Design review: a 75-residue minibinder against a RidA family protein from Actinomycetota

The site on this target poses two chemical problems at once. Much of it is an exposed strand whose backbone is free to pair with a strand from a binder, so the binder has to offer a matching backbone while its side chains suit a surface that alternates between greasy and polar. Around that strand lie several arginines, which invite acidic partners, and a patch of small alanines and glycines, which offers little for a side chain to grip. All structures and outcomes described here are computer predictions judged at the binding interface, not laboratory measurements.

Target sequence: MAPSPKRGFPRTPAASSNARRSSKRTNRASTRPIIVSAVSEREEFRVPTQAAPISHYTDAVRAGDLLFVSGCVPVDGAGRLVGGDDVVAQARQVFANMAEILAAAGASFADVAKVTVFLTAIGDRAPINAVRQEVFGAARPASTLVEVSALAIPGARIEVEAVACVPEGAAPHQ

Starting binder sequence: DSYEIILWIEELDSDDPALSRINLEVNVEYRGKTKQYDVDGIPKLSVKNDGELVKIGKEYAKEHIKEVEEEEAKN

In silico complex, binder last:
């Protein structure tokens, strides 16, 4: 069932300023949203290019100087598992998802102070460590890594949550 | 009091990165009142991450909140 053009459609930016665009110099255009919902010193970040939440949560919450990133799972924007049974491919998707959420809050992996890694098989620690080294580079966050009996997404072998330090008034890594 | 910002980030990419641009639409909701702000032609290379765009959105949110509160104070 196709949604009405008046409802449920991603919309283009307002046309009121279109005359100023340098579109004749561009090869392609894309549009993506970011939603920020704020109360006092608490900000909820929703990045709609990320898979829709399957429960009552958002992609990240900033509380003062700390950003709490919801557990990232190995799914694409449509919520489909990426990587099949390949835990390394799953880990790469998890960190790609985290990167997008961190960027919405003005952060990068260099700002991550703590990760918690949930595996369904502890033997996967060694193969995913190479992915962690690539992603964090010189940064060395505090870490917990554990085996759990199950994860919420069928077929997921890894989930990672993070806490980053992102002071509101500080310029990140300049 | 709570407010909500929806940023719509339009990326206009070029083969020459120095010519790539961002058009930003910011919709701010506060106390049931919504206002749209547009910032066109931002050089993409001048934006290090989306957080810089969110910061622009927060500046517009402060402006909209002030306008709504001033209007309510008149009534």
């Amino acid at each position: 069932m196709a949604p009405s053009p008046k409802r449920g459609f991603p919309r283009t930016p307002a046309a009121s300023s279109n005359a100023r665009r340098s579109s004749k110099r561009t090869n392609r255009a894309s549009t993506r949203p970011i939603i920020v919902s704020a109360v006092s010193e608490r900000e909820e970040f929703r990045v709609p290019t990320q898979a829709a939440p399957i429960s009552h949560y958002t992609d990240a919450v900033r509380a003062g100087d700390l950003l709490f990133v919801s557990g990232c799972v190995p799914v694409d924007g449509a919520g489909r598992l990426v990587g099949g049974d390949d835990v390394v491919a799953q880990a790469r998707q998890v960190f790609a998802n985290m990167a997008e959420i961190l960027a919405a809050a003005g952060a990068s992996f260099a700002d991550v102070a703590k990760v918690t890694v949930f595996l369904t098989a502890i033997g996967d620690r060694a193969p995913i460590n190479a992915v962690r080294q690539e992603v964090f580079g010189a940064a060395r966050p505090a870490s917990t890594l554990v085996e759990v009996s199950a994860l919420a997404i069928p077929g997921a072998r890894i989930e990672v949550e993070a806490v980053a330090c992102v002071p509101e008034g500080a310029a990140p890594h300049q | 009091d709570s407010y909500e910002i929806i940023l719509w980030i339009e990326e206009l990419d070029s083969d020459d990165p120095a010519l790539s641009r961002i058009n930003l639409e910011v919709n701010v909701e506060y106390r049931g009142k919504t206002k749209q702000y547009d910032v066109d032609g931002i050089p993409k290379l001048s934006v290090k991450n989306d957080g810089e765009l969110v910061k622009i959105g927060k500046e517009y949110a402060k402006e909209h909140i002030k306008e709504v509160e001033e209007e309510e104070a008149k009534n």

In the starting model, binder strand 1 (roughly Tyr3 to Asp13) pairs with target residues Asn27 to Ala38. Binder helix 1 and the loop before it cover target Ile34, Ala103 and Gly106. Each round below was compared with the parent sequence, meaning the best design up to that point.

1. The first round tested Q36R, on binder strand 3. Computed for Q36R: essentially unaltered binding to the target. Gln36 had no steady contact with the target. Arg36 reached target Arg7 and lay against it, but both side chains are positively charged, so repulsion may have cancelled any gain from the added contact. The parent sequence stayed as it was.

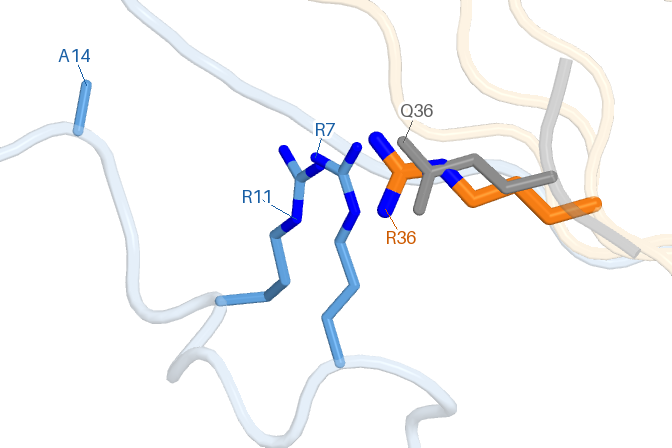
Close-up of Q36R, with the old side chain in gray, the new one in orange and target residues Arg7, Arg11 and Ala14 in blue. These views use one predicted model apiece and draw its polar contacts as dashes; only those that persist from model to model count as bonds in the text.

2. The next replacement was L7W, in the middle of binder strand 1. With L7W, the binder appears to bind the target far less tightly, according to the prediction. Leu7 had paired through its backbone with target Ile34. With Trp7 the model no longer settled on a trustworthy placement, so no new contacts can be read from it. Tryptophan is much bulkier than leucine, and a likely reason is that this position lacks room for it. The replacement was dropped.

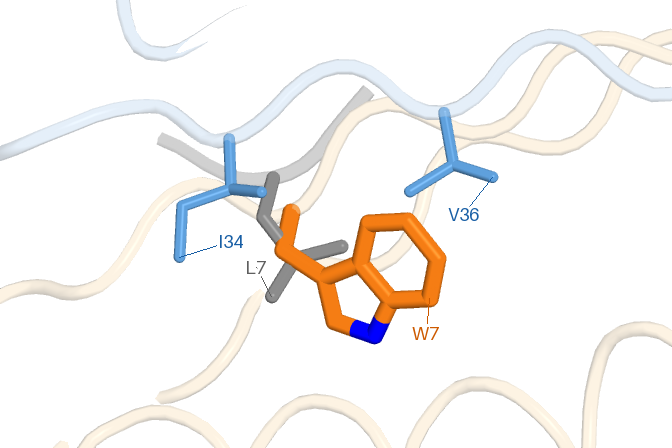
Close-up of L7W beside target residues Ile34 and Val36.

3. Round three tried E11D, towards the end of binder strand 1. Under the E11D variant, interaction with the target is predicted to be unaffected. Glu11 had made a backbone hydrogen bond with target Ser30 and a salt bridge with target Arg32. Asp11 kept both, although the binder's placement shifted somewhat. The shared negative charge probably explains why the shorter side chain served as well. The parent sequence was retained.

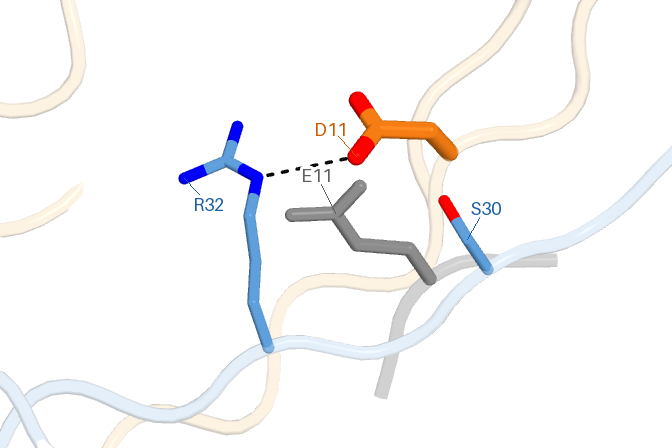
Close-up of E11D beside target residues Ser30 and Arg32.

4. The same position was then changed by E11A. The E11A variant binds the target about equally, probably, as far as the model can tell. Ala11 kept the backbone hydrogen bond with target Ser30 but lost the salt bridge with target Arg32. The placement shifted again, and two contacts appeared elsewhere: binder Ser2 against target Val39, and a salt bridge from binder Asp15 to target Arg28. These may have made up for the lost charge pair. The parent sequence was unchanged.

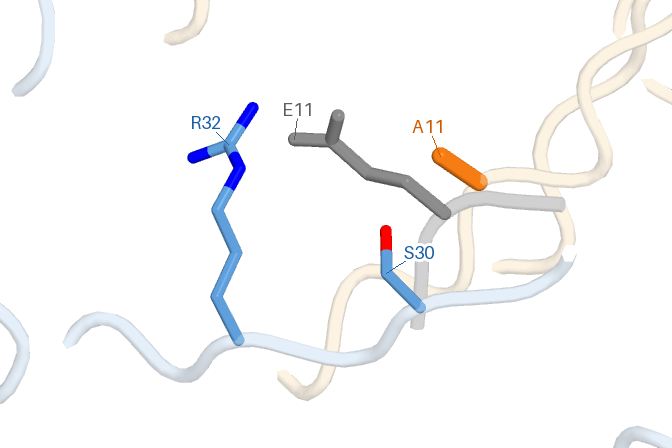
Close-up of E11A beside target residues Ser30 and Arg32.

5. Round five introduced N49Q, in the loop just before binder helix 1. Under N49Q, binding to the target is predicted to be better. Asn49 had rested against target Gly106. Gln49 kept that contact and added a side-chain hydrogen bond to the backbone of target Ala107, while binder Ser2 also came to touch target Val39. Glutamine has the same amide group as asparagine on a longer side chain, and that extra reach probably allowed the new bond. N49Q was carried forward into the parent sequence.

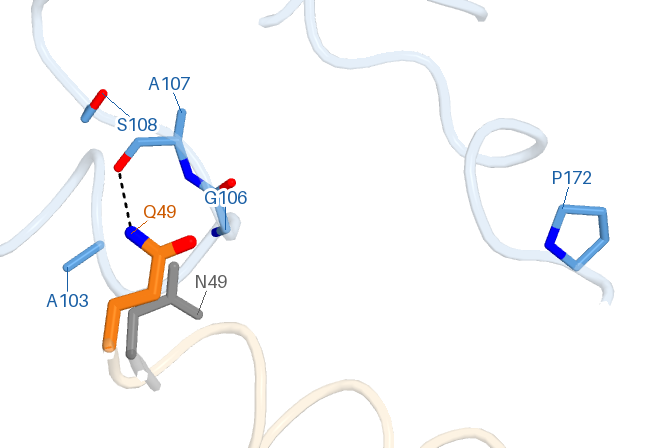
Close-up of N49Q beside target residues Ala103, Gly106, Ala107, Ser108 and Pro172.

6. On the updated parent, W8I replaced the large aromatic residue on binder strand 1. Computed for W8I: about the same binding to the target. Trp8 had covered target Pro10, Pro13, Thr31 and Pro33, whereas Ile8 kept only Thr31. The placement shifted, and binder Glu10 also came to lie against Thr31. Losing so much aromatic surface might be expected to cost more than this, and the contacts do not fully explain why it did not. Trp8 stayed.

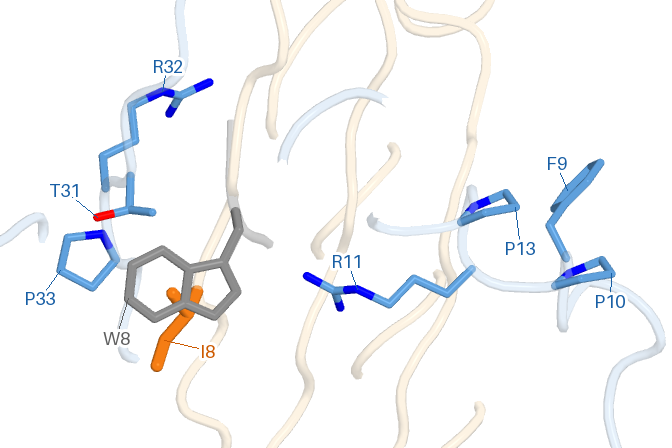
Close-up of W8I beside target residues Phe9, Pro10, Arg11, Pro13, Thr31, Arg32 and Pro33.

7. Round seven tried V54I, on the face of binder helix 1 that meets the target. With V54I, the binder appears to bind the target far less tightly in the model. Val54 had nestled against target Ile34. With Ile54 the prediction gave no reliable placement. The replacement adds only one carbon and keeps the greasy character, so tight packing around this position is the likeliest reason, though the size of the effect is surprising. Val54 was kept.

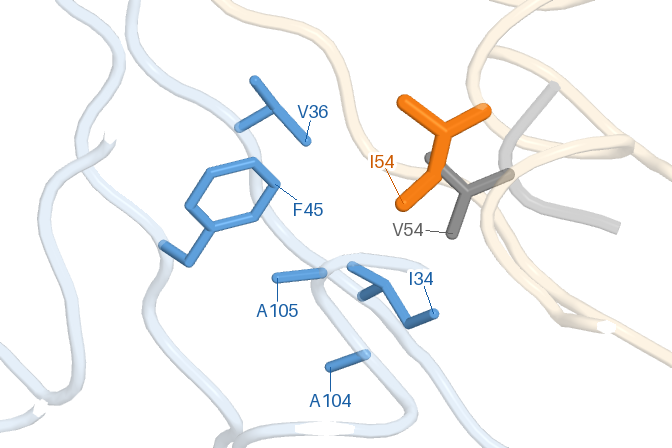
Close-up of V54I beside target residues Ile34, Val36, Phe45, Ala104 and Ala105.

8. I6T came next, on binder strand 1. Under the I6T variant, interaction with the target is predicted to be unaffected. Ile6 had lain against target Phe9, Pro10 and Ile35. Thr6, smaller and more polar, made only faint contact with target Ile34 and Ile35. Binder Glu25 moved against target Phe9, which may have recovered part of the lost surface. The parent sequence did not change.

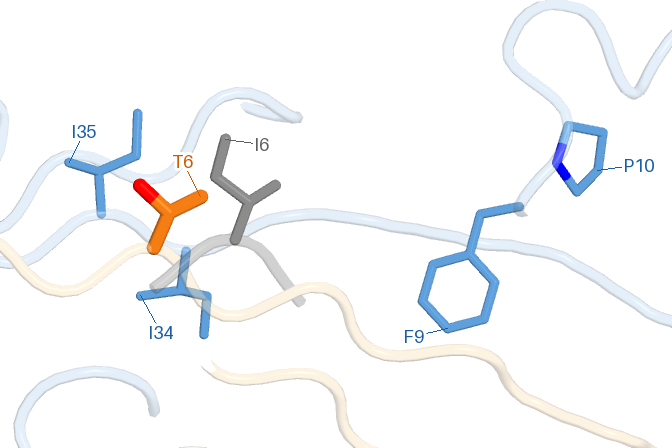
Close-up of I6T beside target residues Phe9, Pro10, Ile34 and Ile35.

9. Round nine shortened a side chain near the end of binder strand 1 with L12A. The L12A variant binds the target about equally, probably, by the model's estimate. Leu12 had covered target Thr26 and Ala29. Ala12 only grazed target Arg28 and Ala29, and binder Asp13 lost its packing on Arg28. That the loss cost so little suggests the leucine contributed modestly here. Leu12 remained in place.

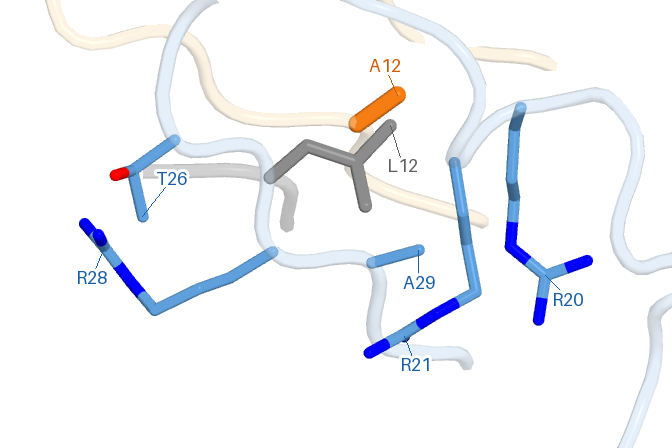
Close-up of L12A beside target residues Arg20, Arg21, Thr26, Arg28 and Ala29.

10. E4Q then removed a negative charge near the start of binder strand 1. Under E4Q, binding to the target is predicted to be unaffected. Glu4 had packed against target Ile35 and hydrogen-bonded to target Ser37, and Gln4 did both as well. The two side chains are nearly the same size and both polar, which fits the unchanged result. Glu4 was retained.

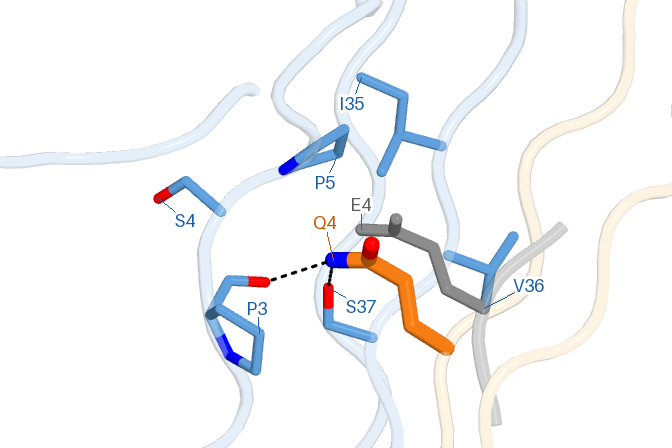
Close-up of E4Q beside target residues Pro3, Ser4, Pro5, Ile35, Val36 and Ser37.

11. Round eleven exchanged one aromatic residue for another with Y3W, at the start of binder strand 1. Computed for Y3W: tighter binding to the target. Tyr3 had paired through its backbone with target Ala38 and packed against it. Trp3 kept both contacts and also covered target Val36, which binder Ile5 now touched too. Tryptophan's larger aromatic surface probably suits this greasy stretch of the target. Y3W joined N49Q in the parent sequence.

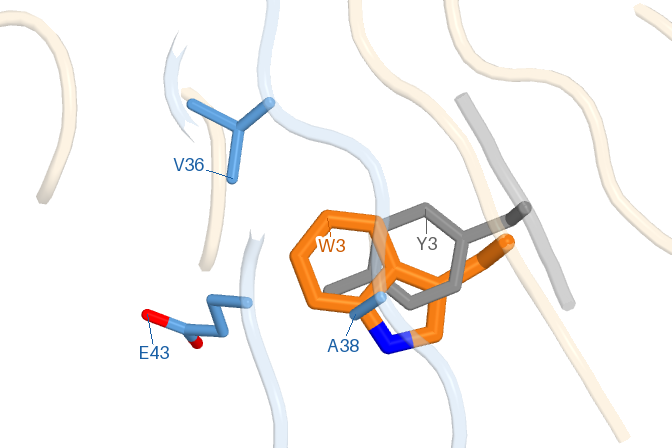
Close-up of Y3W beside target residues Val36, Ala38 and Glu43.

12. E25Q followed, on binder strand 2. With E25Q, the binder appears to bind the target just as tightly, on the model's evidence. Glu25 had formed a salt bridge with target Arg11. Neutral Gln25 lost it and only brushed target Lys6 and Phe9, while binder Trp8 gained contact with target Gly8. The salt bridge probably contributed little overall, as can happen when charges are exposed to water. Glu25 was kept.

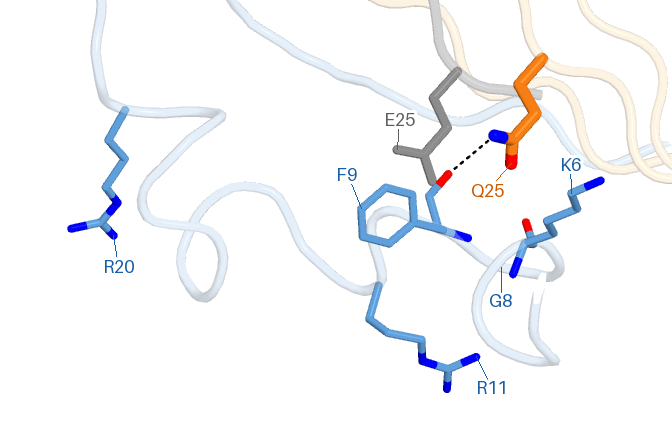
Close-up of E25Q beside target residues Lys6, Gly8, Phe9, Arg11 and Arg20.

13. The next replacement was D50I, at the start of binder helix 1. Under the D50I variant, interaction with the target is predicted to be strongly disfavoured. Asp50 had formed a salt bridge with target Arg32 and packed against target Ile34. With Ile50 the model found no dependable placement. Isoleucine cannot pair with the arginine's charge, and losing that partner is a plausible cause. Asp50 was retained.

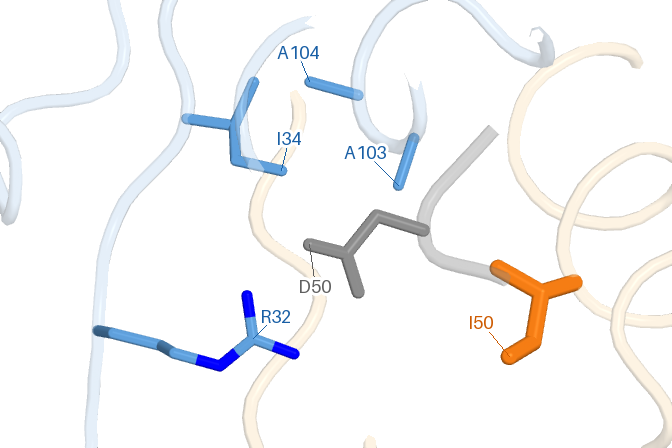
Close-up of D50I, with the variant laid onto the earlier design's pose, beside target residues Arg32, Ile34, Ala103 and Ala104.

14. D40L was tried on binder strand 3. The D40L variant binds the target about equally, probably, in the model's view. Neither Asp40 nor Leu40 made any steady contact with the target, so a neutral result is what one would expect. Asp40 stayed.

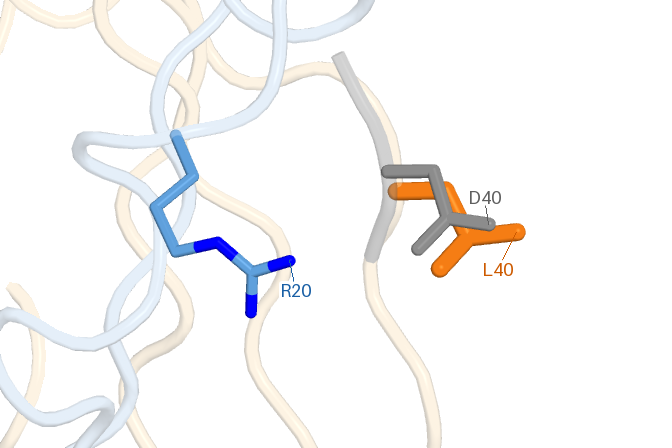
Close-up of D40L beside target residue Arg20.

15. Round fifteen put a small polar residue into binder strand 1 with I5S. Under I5S, binding to the target is predicted to be much worse. Ile5 had both paired through its backbone with target Val36 and packed against it. Ser5 kept the backbone bond but lost the packing, and binder Trp8 lost its contact with target Arg11. A small polar side chain is a poor match for valine, which probably accounts for much of the loss. Ile5 was kept.

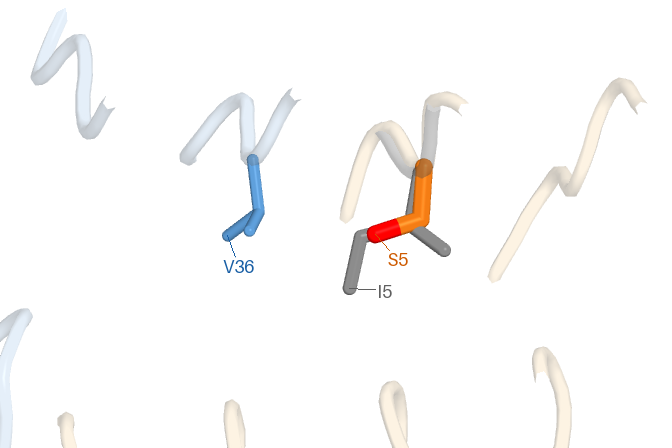
Close-up of I5S, with the old binder laid onto the new pose, beside target residue Val36.

16. K55I was tested on binder helix 1. Computed for K55I: much weaker binding to the target. Lys55 had lain against target Ala170, which Ile55 scarcely reached. The placement shifted, and neighbouring binder Val54 moved from target Ile34 to target Val36. Isoleucine's shorter side chain may explain the lost reach, but one small contact hardly accounts for so large a drop. Lys55 was retained.

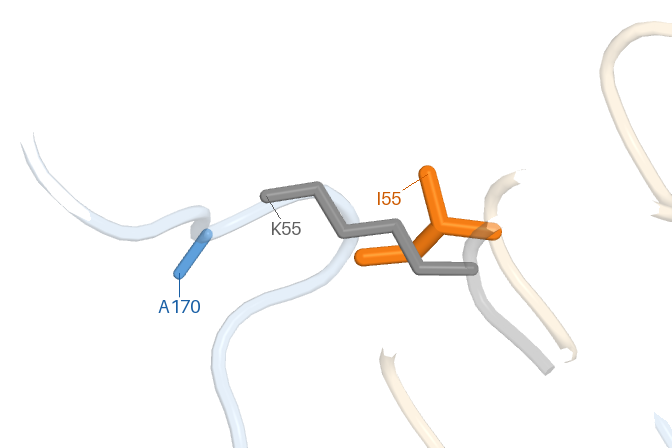
Close-up of K55I beside target residue Ala170.

17. E4R returned to position 4 and reversed its charge. With E4R, the binder appears to bind the target just as tightly, by prediction. Glu4 had packed against target Arg7 and Ile35, formed a salt bridge with Arg7 and hydrogen-bonded to target Ser37. Arg4 lost the salt bridge and the hydrogen bond but lay against target Phe9, Ile35 and Ser37. The longer side chain's wider packing may have balanced the losses. Glu4 stayed.

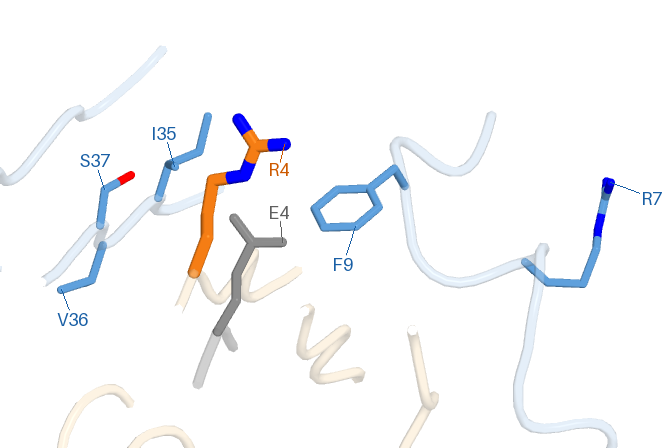
Close-up of E4R beside target residues Arg7, Phe9, Ile35, Val36 and Ser37.

The best design overall is therefore the starting sequence with N49Q and Y3W, and it is predicted to bind far better than the start.

Final binder sequence: DSWEIILWIEELDSDDPALSRINLEVNVEYRGKTKQYDVDGIPKLSVKQDGELVKIGKEYAKEHIKEVEEEEAKN

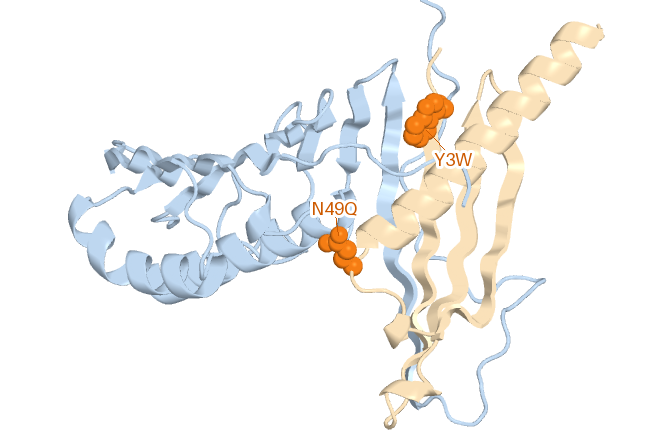
The whole final complex, with the target in pale blue, the binder in pale orange and the side chains that differ from the start as orange spheres.

What this target wants from a binder, as far as the predictions go, is a well-paired strand with a closely fitted helix beside it. On the strand, they favor a broad aromatic residue at position 3, with tryptophan ahead of tyrosine, and a greasy one at position 5, where serine kept the backbone bond and still fared badly. Position 7 is best left as leucine rather than tryptophan. In the loop, glutamine at position 49 is favored over asparagine for its reach to the backbone of target Ala107.

The helix appears least forgiving. The predictions favor valine at position 54 and advise against even the slightly larger isoleucine. They favor aspartate at position 50, facing target Arg32, and lysine at position 55, although the reason for the latter is less clear. Isoleucine is best avoided at all three.

Other positions look tolerant. Glutamate, glutamine and arginine scored alike at position 4, as did glutamate, aspartate and alanine at position 11, so no single charge there seems essential. The single changes tried at positions 6, 8, 12, 25, 36 and 40 were also roughly neutral, which leaves room to adjust them for other purposes. Those neutral changes were tested one at a time, so their combined effect remains unknown.